Researcher: The target is an IrrE N-terminal-like domain-containing protein, with this sequence: MITQEFIIDRRYWKVYVYYDVTSKNATEIVTKLHEIGLPRSYIASAYATLNSNKLNQGLTQTNNRYKTSVIVFTKTSNASQFINSFVHEIGHLSNHIAVTYNLDLNGEEVQYIAGDIAQQMFKRCHTLMCDYCREY

The starting binder is a nanobody, numbered sequentially along its chain: EVKLVESGGGLVQPGGSLRLSCAASGSLSGFLMVGWYRQTPGKQRDLVADILSGGVALYGDSVKGRFTISRDNTKNTVYLQMNSLKPEDTAVYYCYGIDSNNNEYWGQGTQVTVSS

Structure prediction before any mutation:
């Protein structure tokens, strides 16, 4: 499992990211979801997903009151599947931030937020975007 | 129909101990999380403790270090050991569970009163 944390400077939004997750990591992740104050039904649903050991799964959970999110990527079958999940979960987070600040979901600011998130995450996840780096 | 039934509540002096039990009418293994909430009059229900199907315990801040949650799958029962009880622990304690389909289950509650 690879981990990352960062702040989105313009929004003061704290982000925790977990990459290459299997069921062995489920306890650590649900403990973080509890620490950031997520509802119990959200934690239970995440726990079920993480314990399934399914490949190519992602989740993004946000407490907008504390401006804090957790993003999880389970183990992915290849780089293109990781990239698919990467874009999908960033879309969720950028929308969570946009809704919290009443931004136009059809506007450009949501897109800039998504780009900023991707740029920060790339510092830790770039090897997951390369099939050679994953296999060899 | 799955039911959760609490027992073990009562009157206790400050500094005392109680052990609450929550018996499930079906298999406890069908729950992803089982635990305890409490409610004082005029207030919202607060998390006391949860135990995950994997055995990990999660606690509310006000009870950490004083309360211990455990589960016995062979008896389909979850326990809450409450030590060093304080007057502010006085509440109705509800057993609470979430199954693998995200269905929520609540017990009827058991009164705990901490008073000299």
């Amino acid at each position: 499992m690879i981990t990352q944390e960062f702040i989105i400077d313009r929004r003061y939004w704290k982000v925790y990211v977990y990459y290459d997750v299997t069921s062995k990591n489920a306890t650590e992740i649900v403990t973080k979801l509890h620490e950031i104050g997520l509802p119990r039904s959200y934690i239970a649903s995440a726990y079920a997903t993480l314990n399934s050991n399914k490949l190519n799964q992602g989740l993004t959970q946000t407490n907008n009151r504390y401006k804090t999110s957790v993003i999880v990527f389970t183990k992915t079958s290849n780089a293109s599947q990781f990239i698919n999940s990467f874009v999908h979960e960033i879309g969720h987070l950028s929308n969570h931030i946009a809704v919290t600040y009443n931004l136009d979901l059809n506007g450009e600011e949501v897109q800039y937020i998504a780009g900023d998130i991707a740029q920060q995450m790339f510092k830790r996840c770039h090897t997951l975007m390369c099939d050679y780096c994953r296999e060899y | 129909e799955v039911k959760l039934v609490e027992s073990g509540g009562g009157l206790v002096q400050p500094g005392g101990s109680l052990r609450l039990s929550c018996a499930a009418s079906g298999s406890l293994s069908g729950f992803l999380m089982v635990g305890w909430y409490r409610q004082t009059p005029g207030k919202q229900r607060d998390l006391v403790a949860d135990i995950l199907s994997g055995g990990v315990a999660l606690y509310g801040d006000s009870v950490k270090g004083r309360f211990t949650i455990s589960r016995d799958n062979t008896k389909n029962t979850v326990y809450l050991q409450m030590n060093s009880l304080k007057p502010e622990d006085t509440a109705v304690y509800y057993c609470y569970g979430i199954d693998s389909n995200n269905n929520e289950y609540w017990g009827q509650g058991t009164q705990v009163t901490v008073s000299s």

Modeller: All structures and binding effects here are computed, not measured.

Researcher: The first candidate puts alanine in place of the binder's Leu32, glycine in place of Leu58 and arginine in place of Tyr59. What happens?

Modeller: Leu32, in CDR1, rests against target Ala48. In CDR2, Leu58 lies against target His34, and Tyr59's backbone hydrogen-bonds to it. The candidate comes out far behind in the prediction, with no reliable placement on the target. Trimming both leucines may remove needed nonpolar surface.

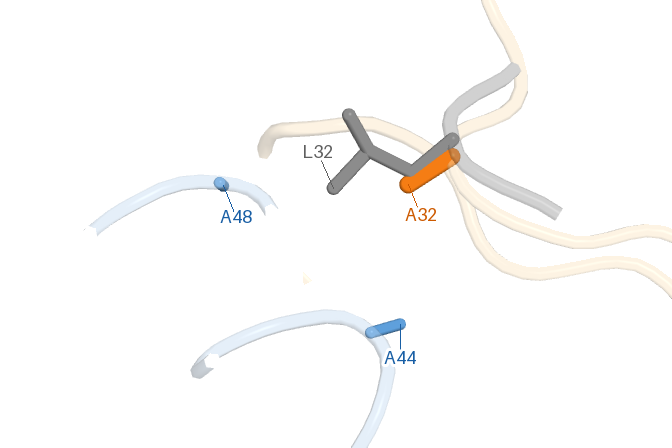
Alanine in place of Leu32 near target Ala44 and Ala48, with the old side chain gray, the new one orange and target residues blue. Only one of the repeated predictions is pictured each time, with dashes for its possible hydrogen bonds; some don't hold up in repeat predictions, and the text doesn't count them.

Researcher: What about methionine in place of Leu32, glutamine in place of Asp50 and tryptophan in place of Leu52?

Modeller: Leu32 meets target Ala48, Asp50 forms a salt bridge with target Arg40, and Leu52 touches target Val30 and Tyr47. These mutations are predicted to weaken binding greatly, leaving the pose uncertain. Lost charge pairing or tryptophan's bulk could be responsible.

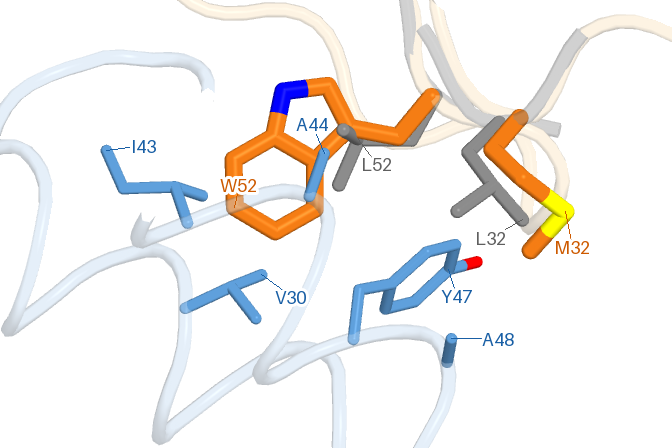
Tryptophan 52 and methionine 32, overlaid on the earlier pose near target Val30, Tyr47 and Ala48.

Researcher: And arginine in place of Met33, with asparagine in place of Asp50?

Modeller: Met33 lies against target Arg40, Ile43 and Ala44, while Asp50 pairs with that same arginine. The combination is computed to be highly unfavorable, and no dependable complex emerges. Adding a positive charge and removing a negative one beside Arg40 plausibly causes repulsion.

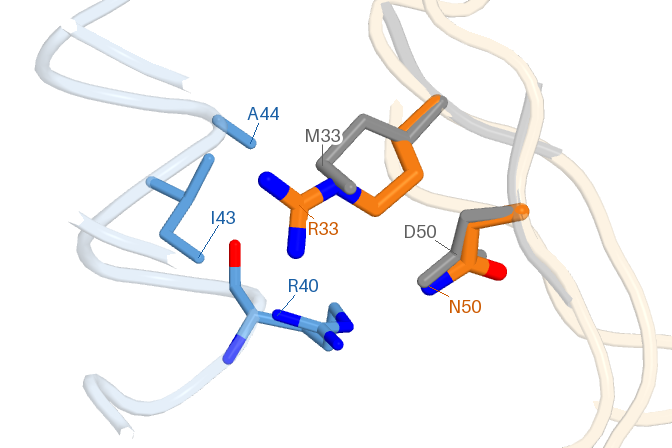
Arginine 33 and asparagine 50, overlaid on the earlier pose near target Arg40, Ile43 and Ala44.

Researcher: How does glutamate in place of Asn102 fare?

Modeller: This CDR3 asparagine only grazes target Ser41, Ala44 and Ser45. The mutation is predicted to be neutral. The longer glutamate reaches Ser45 and hydrogen-bonds to it, perhaps gaining little over a bond to water.

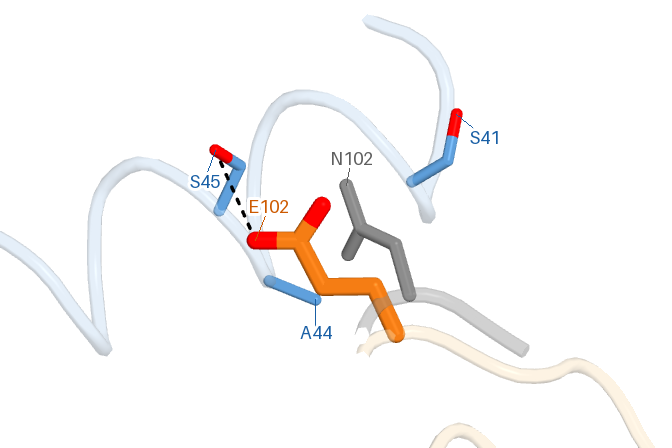
Glutamate in place of Asn102, near target Ser41, Ala44 and Ser45.

Researcher: Take methionine in place of Leu32, glutamate in place of Ile98 and tyrosine in place of Asn102.

Modeller: Leu32 touches target Ala48, Ile98 in CDR3 covers target Arg40 and Ala44, and Asn102 makes only glancing contact. This candidate is predicted to bind much worse and has no trustworthy pose. Burying a charge against Ala44 might be costly, though no mutation is isolated.

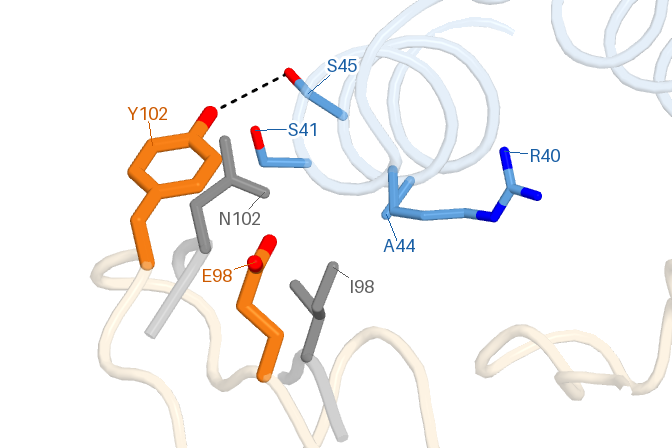
Glutamate 98 and tyrosine 102, near target Arg40, Ser41, Ala44 and Ser45.

Researcher: What does glutamine in place of Asn102 do?

Modeller: The asparagine skims target Ser41, Ala44 and Ser45. Predicted binding is essentially unchanged. Glutamine settles against Ser45, while the binder's framework Leu47 loses touch with target Arg40. As with glutamate, reaching Ser45 seems insufficient.

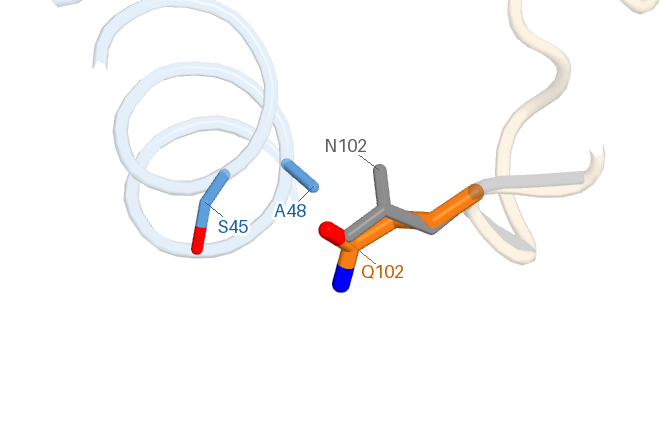
Glutamine in place of Asn102 near target Ser45 and Ala48, with the old binder overlaid on the new pose.

Researcher: Next is isoleucine in place of Leu58, with aspartate in place of Asn102.

Modeller: Leu58 leans on target His34, and Asn102 brushes the helix around target Ser45. The pair is predicted to be strongly deleterious, with no convincing docking. The contacts don't explain why such modest changes cost so much.

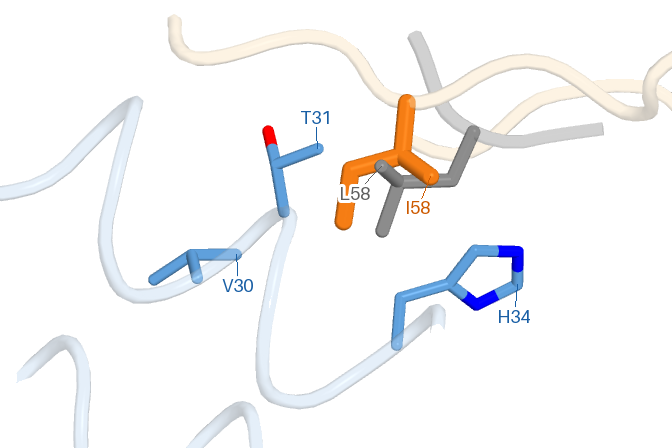
Isoleucine in place of Leu58, near target Val30, Thr31 and His34.

Researcher: And histidine in place of Leu32, with arginine in place of Leu52?

Modeller: Leu32 contacts target Ala48, and Leu52 contacts target Val30 and Tyr47. The candidate comes out well behind in the prediction, its position unresolved. These largely nonpolar partners probably suit leucine better than polar or charged groups.

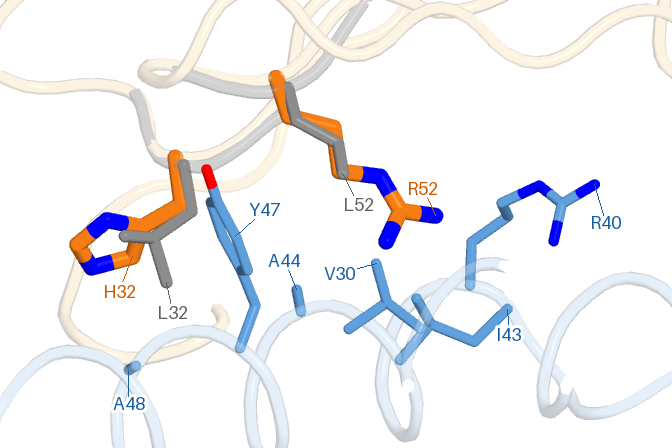
Arginine 52 and histidine 32, overlaid on the earlier pose near target Val30, Tyr47 and Ala48.

Researcher: What about arginine in place of Leu58?

Modeller: The leucine sits against target His34 without hydrogen-bonding. This mutation is predicted to strengthen binding greatly, so the candidate becomes the reference. Arginine keeps that contact and hydrogen-bonds to both His34 and the backbone of target Leu38. Its length and hydrogen-bond donors likely let it bridge the helix and the adjoining loop.

The pose also shifts. The binder's Tyr37 gains a hydrogen bond to target Arg40, Asp50 gains one to His34, and Leu52 meets target Thr31. Meanwhile binder Leu32, Met33 and Leu47 lose contact with target Ala48, Ala44 and Arg40, respectively.

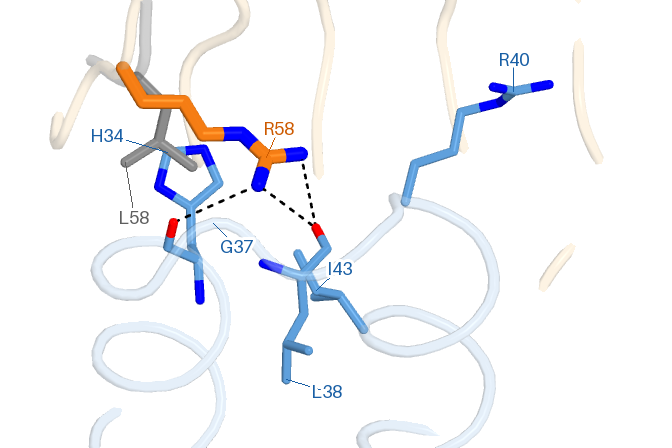
Arginine in place of Leu58 near target His34, Gly37 and Leu38, with the old binder overlaid on the new pose.

Researcher: With Arg58 carried forward, take tryptophan in place of Arg58, arginine in place of Tyr96 and tyrosine in place of Asn102.

Modeller: Arg58 bonds to target His34 and Leu38, Tyr96 lies against target Arg40, and Asn102 now touches target Ala44. Binding is predicted to be far worse, without a credible pose. Tryptophan probably cannot reproduce both hydrogen bonds, and an arginine at 96 may repel Arg40.

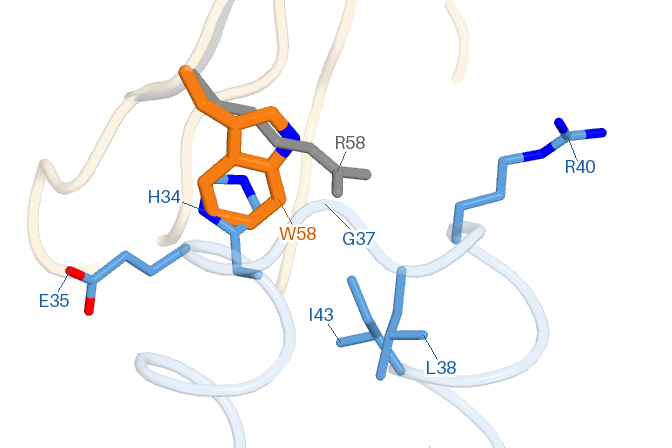
Tryptophan in place of Arg58, overlaid on the earlier pose near target His34, Leu38 and Arg40.

Researcher: How about phenylalanine in place of both Leu52 and Tyr96?

Modeller: Leu52 fits against target Thr31 and His34, and Tyr96 against target Arg40. The changes are computed to be very unfavorable, and the binder finds no settled position. A ring may crowd position 52, or Tyr96's hydroxyl may matter; this pair cannot say which.

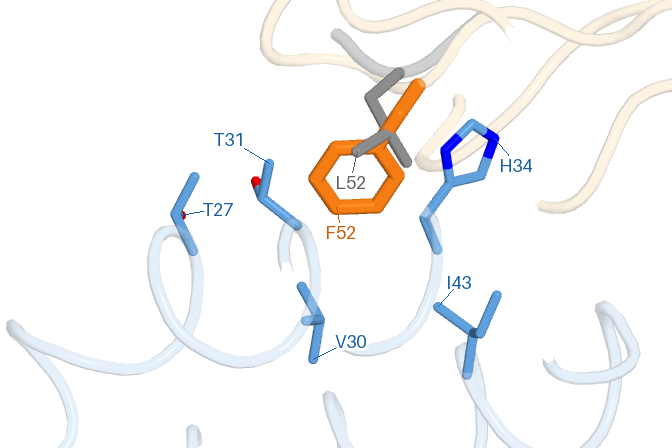
Phenylalanine in place of Leu52, near target Val30, Thr31 and His34.

Researcher: Consider glycine in place of Ser100, with glutamate in place of Asn102.

Modeller: In CDR3, Ser100 grazes target Tyr47 and Asn102 contacts target Ala44. The candidate comes out ahead in the prediction and becomes the reference. Gly100 skims target Tyr47 and Ala48, while Glu102 stretches along Ala44, Ser45 and Ala48. Binder Asp61 gains a hydrogen bond to target Tyr66, and Glu104 meets target Arg40 as Ile98 leaves it.

Glutamate alone was neutral in the earlier pose, so the gain could reflect glycine's flexibility, the shifted pose or both.

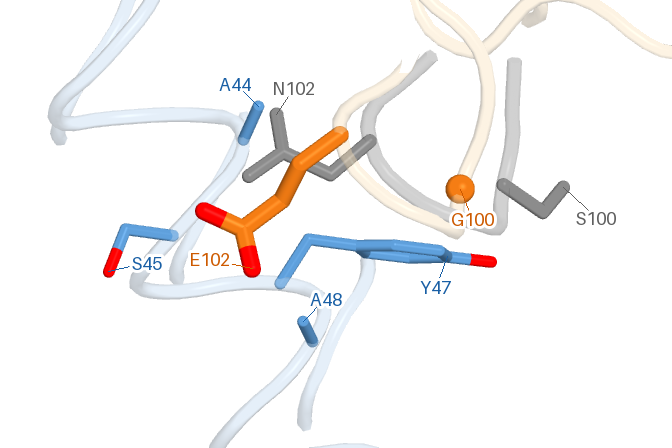
Glutamate 102 and glycine 100, near target Ala44, Ser45, Tyr47 and Ala48.

Researcher: On that reference, what of tyrosine in place of Met33, histidine in place of Arg58 and tyrosine in place of Ile98?

Modeller: Met33 touches target Arg40 and Ile43, Arg58 links target His34 and Leu38, and Ile98 meets target Ala44. The set is predicted to weaken binding sharply, yielding no reliable arrangement. Histidine may be too short to make the bridge, and two tyrosines may crowd the helix.

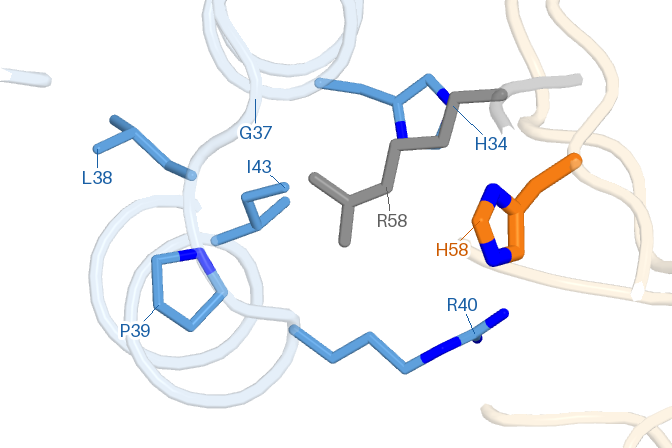
Histidine in place of Arg58, near target His34, Gly37 and Leu38.

Researcher: And serine in place of Asn101?

Modeller: This CDR3 residue has no lasting contact with the target. The swap is predicted to be neutral. Serine makes none either, which probably explains the indifference.

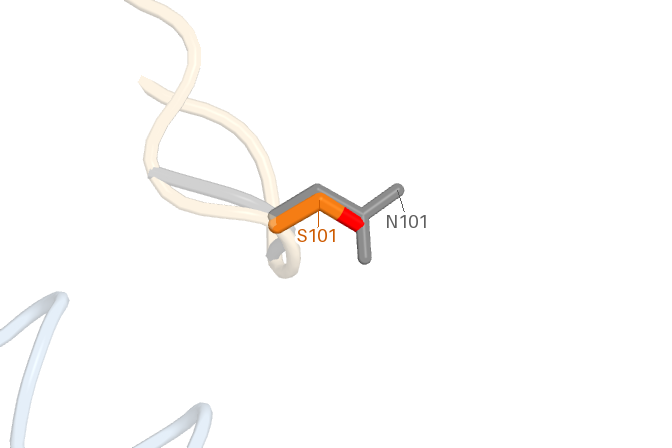
Serine in place of Asn101, with no target residue close enough to draw.

Researcher: What comes of isoleucine in place of Met33, histidine in place of Val56 and threonine in place of Asp99?

Modeller: Met33 contacts target Arg40 and Ile43, Val56 in CDR2 just brushes target Thr31 and His34, and Asp99 has no consistent partner. Together the mutations are predicted to be beneficial, making this the reference. Ile33 keeps methionine's contacts, and Thr99 grazes target Ala44. His56 lies against Thr31, His34 and Glu35 and hydrogen-bonds to His34.

Binder Asp50 also closes against His34, and Tyr96 hydrogen-bonds to Arg40. The Asp61 bond goes, as do the contacts of binder Glu104 and Trp106 with Arg40. Fuller coverage of His34 is a plausible reason, but no single mutation can take the credit.

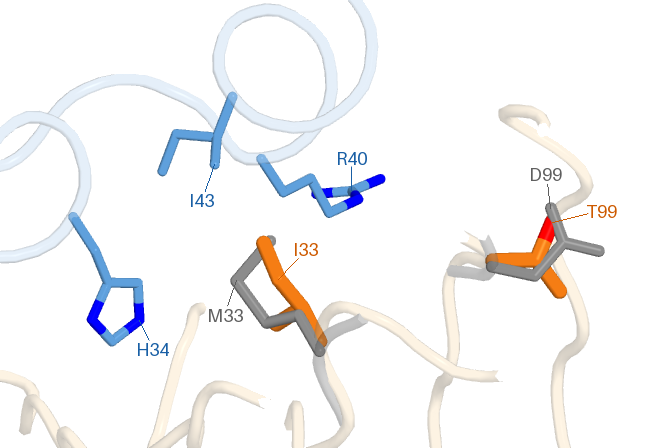
Isoleucine 33 and threonine 99, with target His34, Arg40 and Ile43.

Researcher: Keeping those three, what does asparagine in place of Ser53 do?

Modeller: Ser53, in CDR2, makes no persistent target contact. The candidate comes out level in the prediction. Asparagine also finds no partner, so it likely adds nothing.

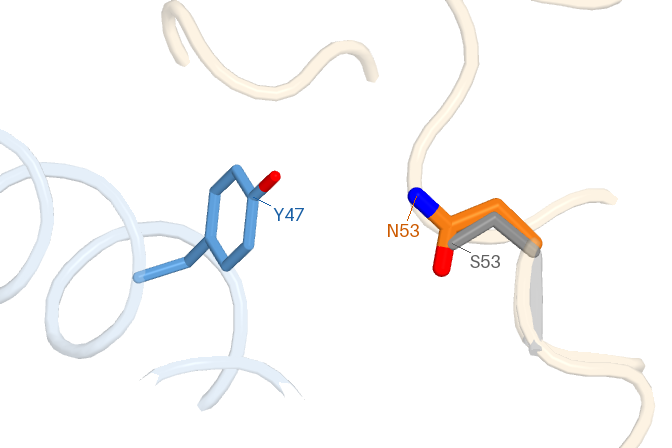
Asparagine in place of Ser53, near target Tyr47.

Researcher: And alanine in place of Ile33, with threonine in place of both Asp50 and Leu52?

Modeller: Ile33 rests against target Arg40 and Ile43, Asp50 hydrogen-bonds to target His34, and Leu52 touches target Thr31 and His34. This candidate is predicted to bind far worse, with its placement in doubt. The changes may leave gaps against both helices and break the aspartate's bond.

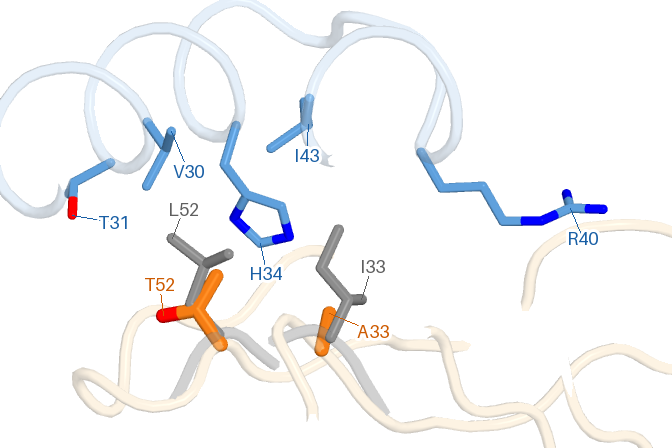
Threonine 52 and alanine 33, overlaid on the earlier pose near target Thr31, His34, Arg40 and Ile43.

Researcher: Which design is best overall?

Modeller: The one carrying Ile33, His56, Arg58, Thr99, Gly100 and Glu102. It is predicted to bind far better than the start, with a confidently modelled interface.

Its sequence is: EVKLVESGGGLVQPGGSLRLSCAASGSLSGFLIVGWYRQTPGKQRDLVADILSGGHARYGDSVKGRFTISRDNTKNTVYLQMNSLKPEDTAVYYCYGITGNENEYWGQGTQVTVSS

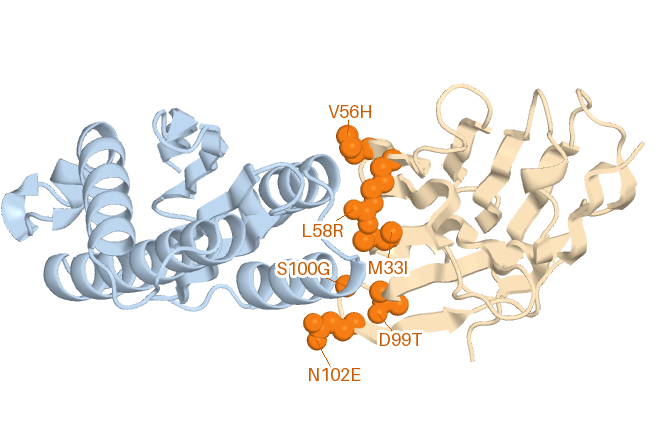
The final complex, with the target pale blue, the binder pale orange and side chains that differ from the start as orange spheres.

Researcher: So what does this target want from a binder?

Modeller: The predictions favor surrounding two target residues, His34 and Arg40. His34 takes hydrogen bonds from binder Asp50, His56 and Arg58, with Leu52 alongside. Arginine at 58, also reaching the target's Leu38 backbone, is the only mutation predicted to help on its own. In the final model, Arg40 is hydrogen-bonded by binder Tyr37 and Tyr96 and forms a salt bridge with Glu104.

Along the target helix from Ile43 to Ala48, the predictions favor medium aliphatic side chains at binder positions 32, 33 and 98, with glutamate at 102 and a nearby glycine at 100. The polar swaps at 53 and 101 make no evident difference.

They disfavor positive charge near Arg40, replacing Asp50 or Arg58, and bulky, charged or undersized substitutes at the aliphatic positions, including 52. Those warnings all come from combined mutations, so each individual cost remains uncertain.